# A helical minibinder against a DUF4065 domain-containing protein

The target was a DUF4065 domain-containing protein, and the binder was a 72-residue minibinder.

Target sequence: MRSAVEIASYIIWYCGKMKFSISNLKLQKILYFVQAEFLVNTNNPCFFEEIEAWDFGPVVPVVYRKYKVYGSSNIPTFFVDYNVKLGDAEKELVNGIVDVCADYTASELVEITHNQSPWRDNYKPKWNNVIPLNEIRDYFAED

Starting binder: SLAEKLFSPEDIETLRSILADYKAGDDAWKKKAKALFEKNAGNPEAAKVLAEFFAALEQGNYEDKQEELLGD

Folding the sequences together gives this model.
């Protein structure tokens, strides 16, 4: 089973390859949309860690902590190598999400997640509630 | 300069070497940049400033960050 840290490293590496900028905040939103994509298109999660509803949208806490040293700054993508258990079809799913998200700022992605039921139904300030995978899958399956 | 507040003279020399390699199209700047960041990762302010500068080099829009950090 893949860790979110492994998936995050792949995402950052791919951003470097495609010359997309990425911050910790944007990374968290991309991880959320990647998980949603896997739940809908493969019926399985991409990574095993839970996603929590924070003030600025869905967050995977272990990944947030790993990259918090960068604050609000873009992560230099050449700092990151990846080693992840993804087949070619799975990489295409991840890459597709990253490609779409490249057109949005982190703040725009946060606003999008604030207007979707998985975050909205689970968010309480300071509670860091888990967003259940079934709620994520059900929301994105209707799109 | 902000660099004089945050970094040793040795690390400032390394920053200038990184910038020179970058401007010359020599990818060696990336390895030096990662090493300098790791050396300073225990100081949050220094780490943030380095991350901002190196991300700006990667994106090619570094001139404002160069002036802010190094004064030129």

The site was a short stretch of the target, with V69, Y70, T77, F78 and F79 in helices and S73 to P76 in the loop between them. The starting binder faced it with helix 3 (W29, K30, A33, K34, F37) and helix 4 (including A51, E52, F54, A55, E58). All structures and changes in binding described here came from computational prediction, and none was measured in the lab.

## Helix 4 along the target loop

The binder mutant K48S outperformed the starting design in silico. Lysine had only grazed target S73, whereas serine hydrogen-bonded to it through both backbone and side chain. The gain may have come from those bonds or simply from removing a long, charged side chain beside the loop. K48S became the running best.

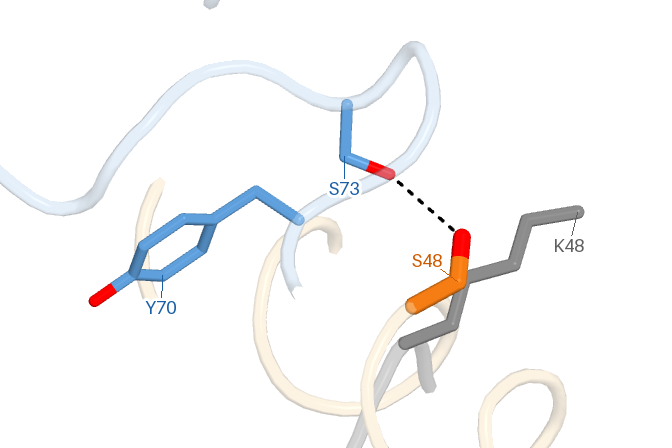
K48S beside target Y70 and S73, with the old side chain in gray, the new one in orange and target residues in blue. Here and below, any dashes link polar atoms that lie close in one sampled model; the description keeps to bonds found in a majority of the models.

E58I underperformed the running best in silico by a wide margin, and the complex could no longer be modelled with confidence. Binder E58 had rested against target T77 and F78, hydrogen-bonding to the backbone of both and to the T77 side chain. Isoleucine has no polar atoms in its side chain to replace those bonds.

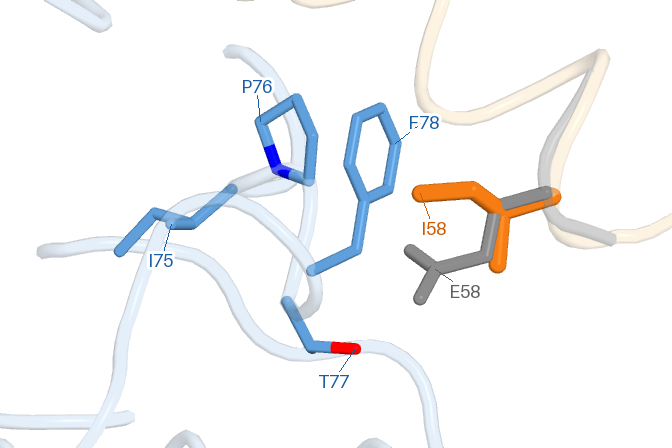
E58I laid onto the earlier design's pose, with target I75, P76, T77 and F78.

F54L also fell far short in silico, with no reliable placement of the binder. The ring of binder F54 had lain against target P76 and F78. Leucine is hydrophobic too, but it probably could not reproduce the flat surface that suits proline and aromatic partners.

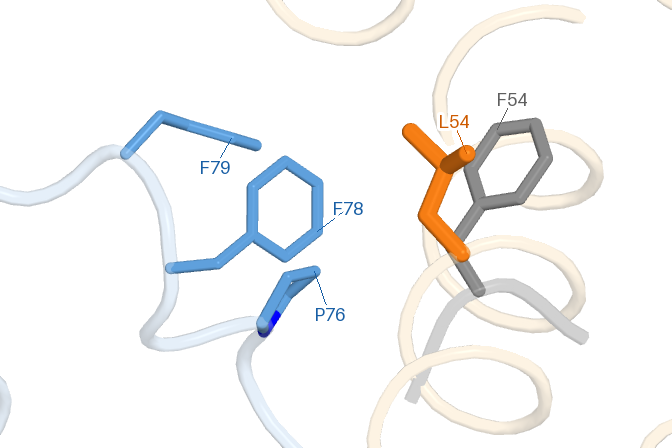
F54L with target P76, F78 and F79.

With A51L, the binder underperformed heavily in silico and its position became uncertain. The methyl group of binder A51 had sat against target Y70 and P76. An alanine that already touches its partners leaves little spare room, so leucine likely crowded them.

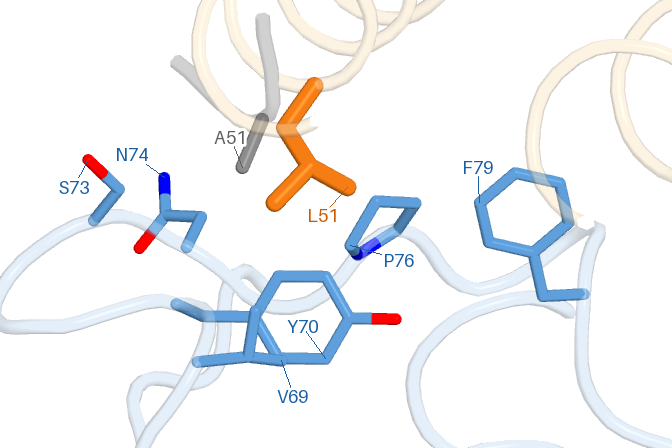
A51L with target V69, Y70, S73, N74, P76 and F79.

## Helix 3 around target F78

K30R, a conservative mutation, greatly underperformed in silico and gave no dependable model of the complex. Binder K30 had leaned on target F78. Arginine keeps the positive charge and often pairs well with aromatic rings, so the contacts did not explain so large a loss.

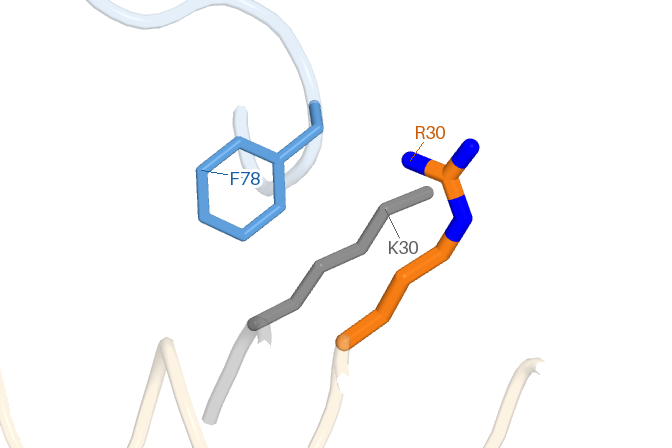
K30R next to target F78.

A33L ranked far below the running best in silico, again without a trustworthy binding mode. Binder A33 lay one helical turn from W29 and K30, and all of them touched target F78. Its small size probably left the hollow that the ring occupied, which leucine would have filled.

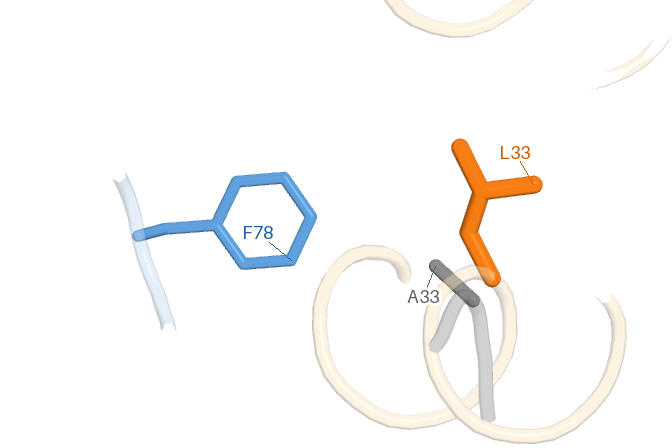
A33L next to target F78.

The mutant W29R underperformed severely in silico, and the prediction did not settle on a convincing complex. Binder W29 had offered its broad indole to target F78. A flexible, charged arginine was presumably a poor substitute for that rigid aromatic surface.

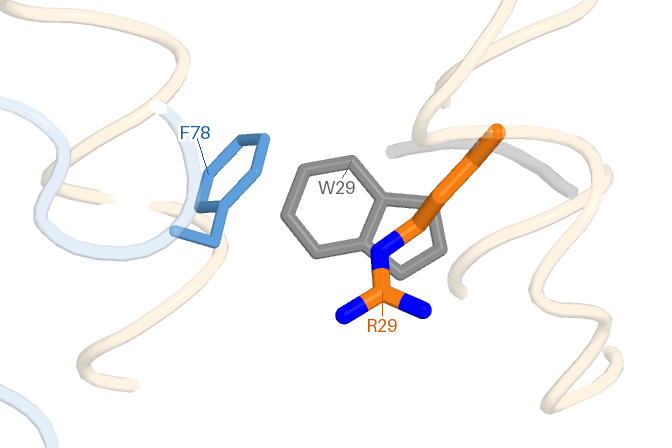
W29R laid onto the earlier design's pose, beside target F78.

## Helix 4 facing target N74 to F78

F54W underperformed by a large margin in silico, leaving the binder's placement unresolved. Tryptophan preserved the aromatic character that binder F54 had presented to target P76 and F78, but added bulk. Taken with F54L, this suggested a space closely matched to a phenyl ring.

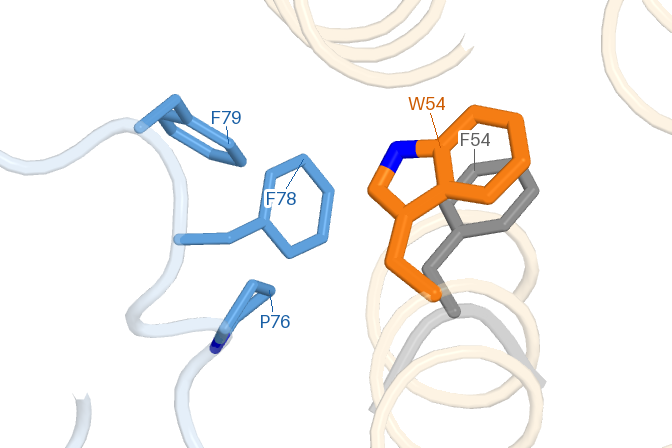
F54W with target P76, F78 and F79.

E58Q, too, trailed far behind in silico and yielded no credible complex. Glutamine has nearly the shape of glutamate, but it is neutral and replaces an accepting oxygen with a donating amide nitrogen. The bonds from binder E58 to target T77 and F78 therefore seemed to need the carboxylate, a good partner for backbone NH groups near the start of a helix.

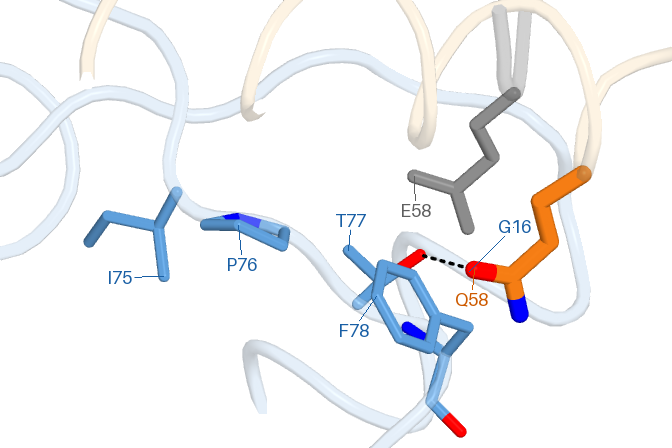
E58Q with target G16, I75, P76, T77 and F78.

For E58P the result was a steep underperformance in silico, with the docking left in doubt. Proline removed the carboxylate that had held target T77 and F78. It also lacks a backbone NH and may have distorted binder helix 4.

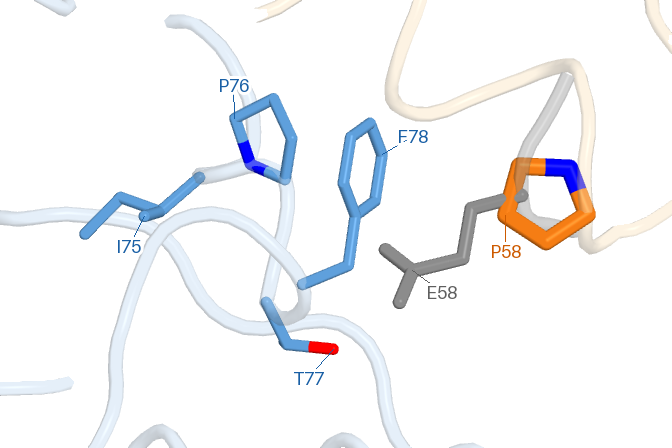
E58P laid onto the earlier design's pose, with target I75, P76, T77 and F78.

A55V outperformed the running best in silico. Binder V55 touched target N74 and P76 just as alanine had, and its extra methyl groups plausibly fitted the loop more snugly. Elsewhere, binder F54 gained contact with target F79, while binder S48 lost its backbone hydrogen bond to target S73. The mutation was kept, making K48S/A55V the running best.

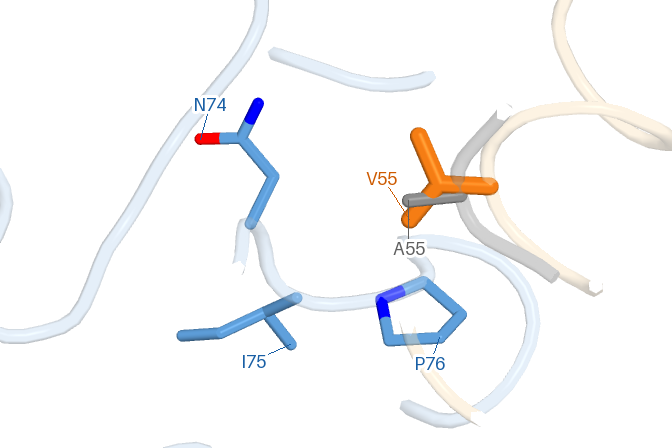
A55V with target N74, I75 and P76.

## The binder's contacts with target T77 to F79

Against this running best, W29L underperformed sharply in silico, and no reliable complex emerged. Leucine kept binder position 29 hydrophobic but offered target F78 much less surface than tryptophan had. Hydrophobicity alone was apparently not enough.

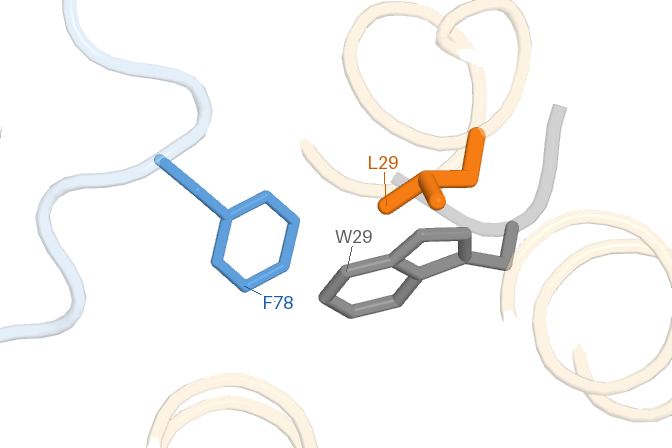
W29L next to target F78.

W29V likewise underperformed greatly in silico. The short valine only brushed target F78, and the interface rearranged. Binder K30 and A33 gained contact with target F79, but binder F37 lost its contact there and binder K34 lost its bond to the F79 backbone. The bond from binder S48 to target S73 also disappeared. The tryptophan thus appeared to help position the whole binder.

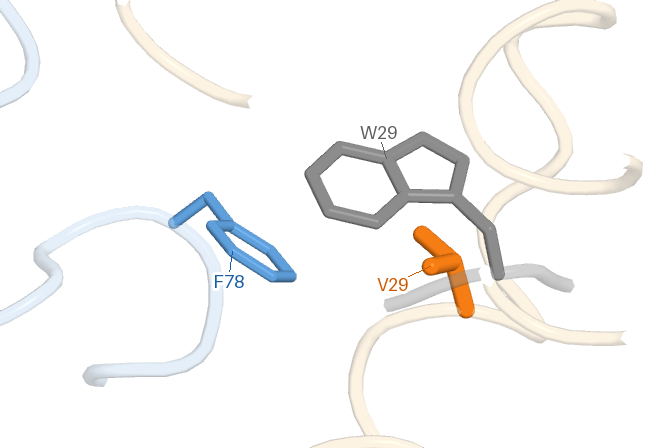
W29V next to target F78.

E58R came out far behind in silico, with no binding mode that could be trusted. Arginine reversed the charge at binder position 58 and presented hydrogen-bond donors where target T77 and F78 had been met by acceptors. This fitted the reading that the carboxylate itself mattered.

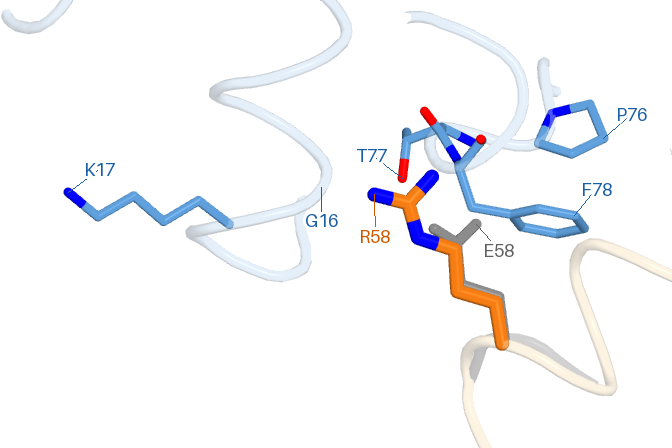
E58R laid onto the earlier design's pose, with target G16, K17, P76, T77 and F78.

## The target loop at S73 to P76

S48G roughly matched the running best in silico. Binder S48 had hydrogen-bonded to target S73, whereas glycine made only a glancing contact. That bond was therefore dispensable in this background, and the earlier gain from K48S may have owed more to removing lysine than to adding a hydroxyl. Serine was retained.

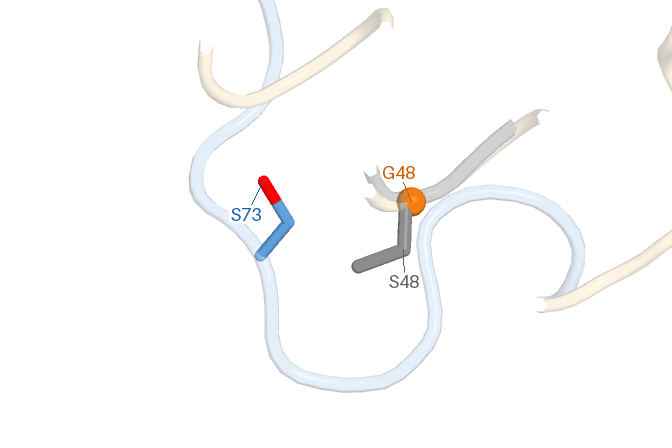
S48G beside target S73.

V55Y underperformed the running best in silico. Tyrosine still touched target N74 and P76, as valine had, but binder F54 lost its contact with P76. The large ring may have pushed the loop away from helix 4, spoiling a neighbour's fit while keeping its own contacts.

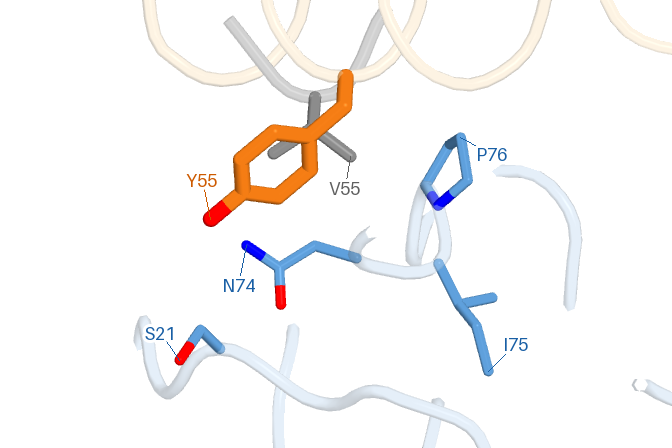
V55Y with target S21, N74, I75 and P76.

## The aromatic pair, target F78 and F79

K34W underperformed drastically in silico, and the binder could not be placed with any certainty. Binder K34 had lain along target F79 and hydrogen-bonded to its backbone, a double role that suits a slim carbon chain ending in an amine. Tryptophan was probably too bulky and rigid to do both.

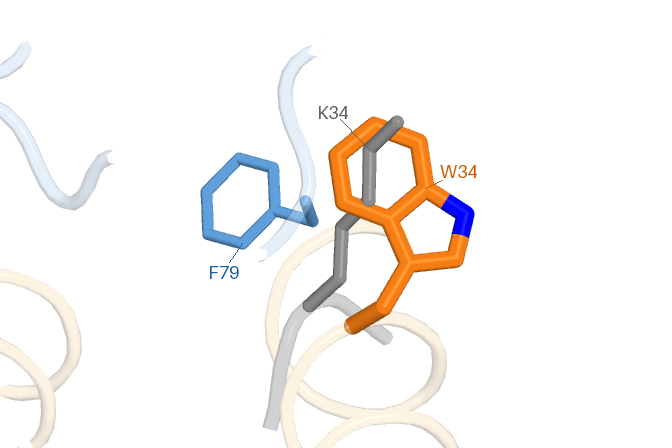
K34W next to target F79.

A large underperformance in silico followed F54R, along with an unreliable model of the complex. In the running best, binder F54 nestled among target P76, F78 and F79. Arginine would have put a charge into this nonpolar cluster and, like leucine and tryptophan, did not have the phenyl shape.

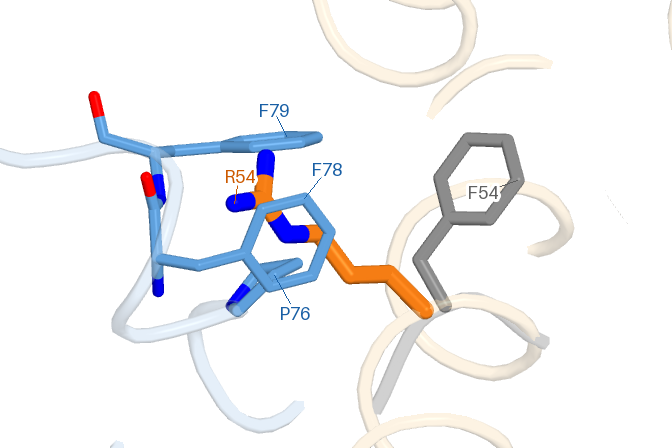
F54R laid onto the earlier design's pose, with target P76, F78 and F79.

W29F also underperformed by a wide margin in silico. Phenylalanine kept the contact with target F78, yet binder F37 and F54 both lost touch with target F79, and binder K34 no longer bonded to its backbone. The smaller ring seemed to let the binder shift, so even an aromatic replacement did not stand in for the indole.

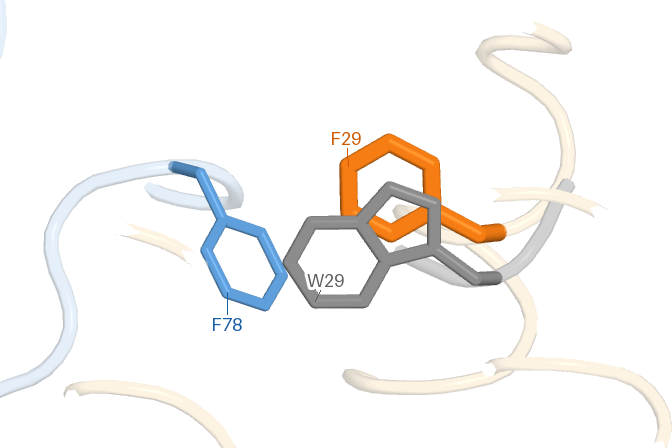
W29F next to target F78.

## What the target wants from a binder

The best design overall was K48S/A55V, which far outperformed the starting design in silico and had a confidently predicted interface.

Final binder: SLAEKLFSPEDIETLRSILADYKAGDDAWKKKAKALFEKNAGNPEAASVLAEFFVALEQGNYEDKQEELLGD

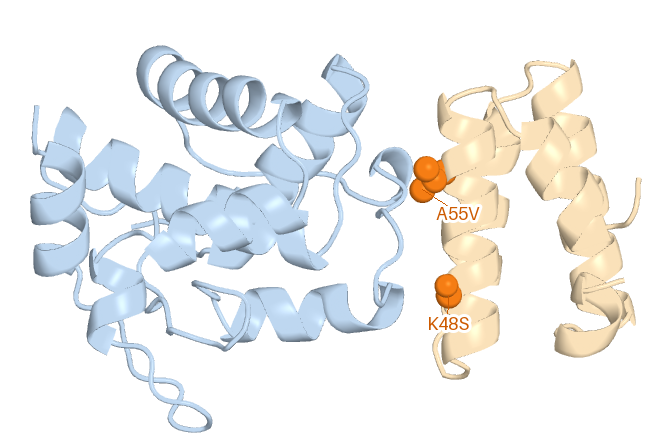
The whole final complex, with the target in pale blue, the binder in pale orange and the side chains changed at positions 48 and 55 as orange spheres.

The predictions favored a binder that closely encloses target P76, F78 and F79. On the binder, that meant tryptophan at 29, phenylalanine at 54 and lysines at 30 and 34, with K34 also bonding to the target F79 backbone. Alanines at 33 and 51 appeared to leave room for the target's rings. The main polar anchor was binder E58, whose carboxylate met the target's T77 side chain and the T77 and F78 backbone. Binder F37 also covered target V69, Y70 and F79, and binder Q59 hydrogen-bonded to target S21, although neither was tested by mutation.

The room for improvement lay along the target loop. There the predictions favored a small residue, serine or glycine, at binder position 48 opposite target S73. At 55 they favored a compact hydrophobic one against target N74 and P76, with valine ahead of both alanine and tyrosine.

The predictions argued against added bulk at binder positions 33, 34 and 51, a large ring at 55, and loss of the carboxylate at 58. Even the conservative mutations W29F, K30R, F54W and E58Q carried a large predicted cost, which suggested that this site requires a precise side-chain shape and charge.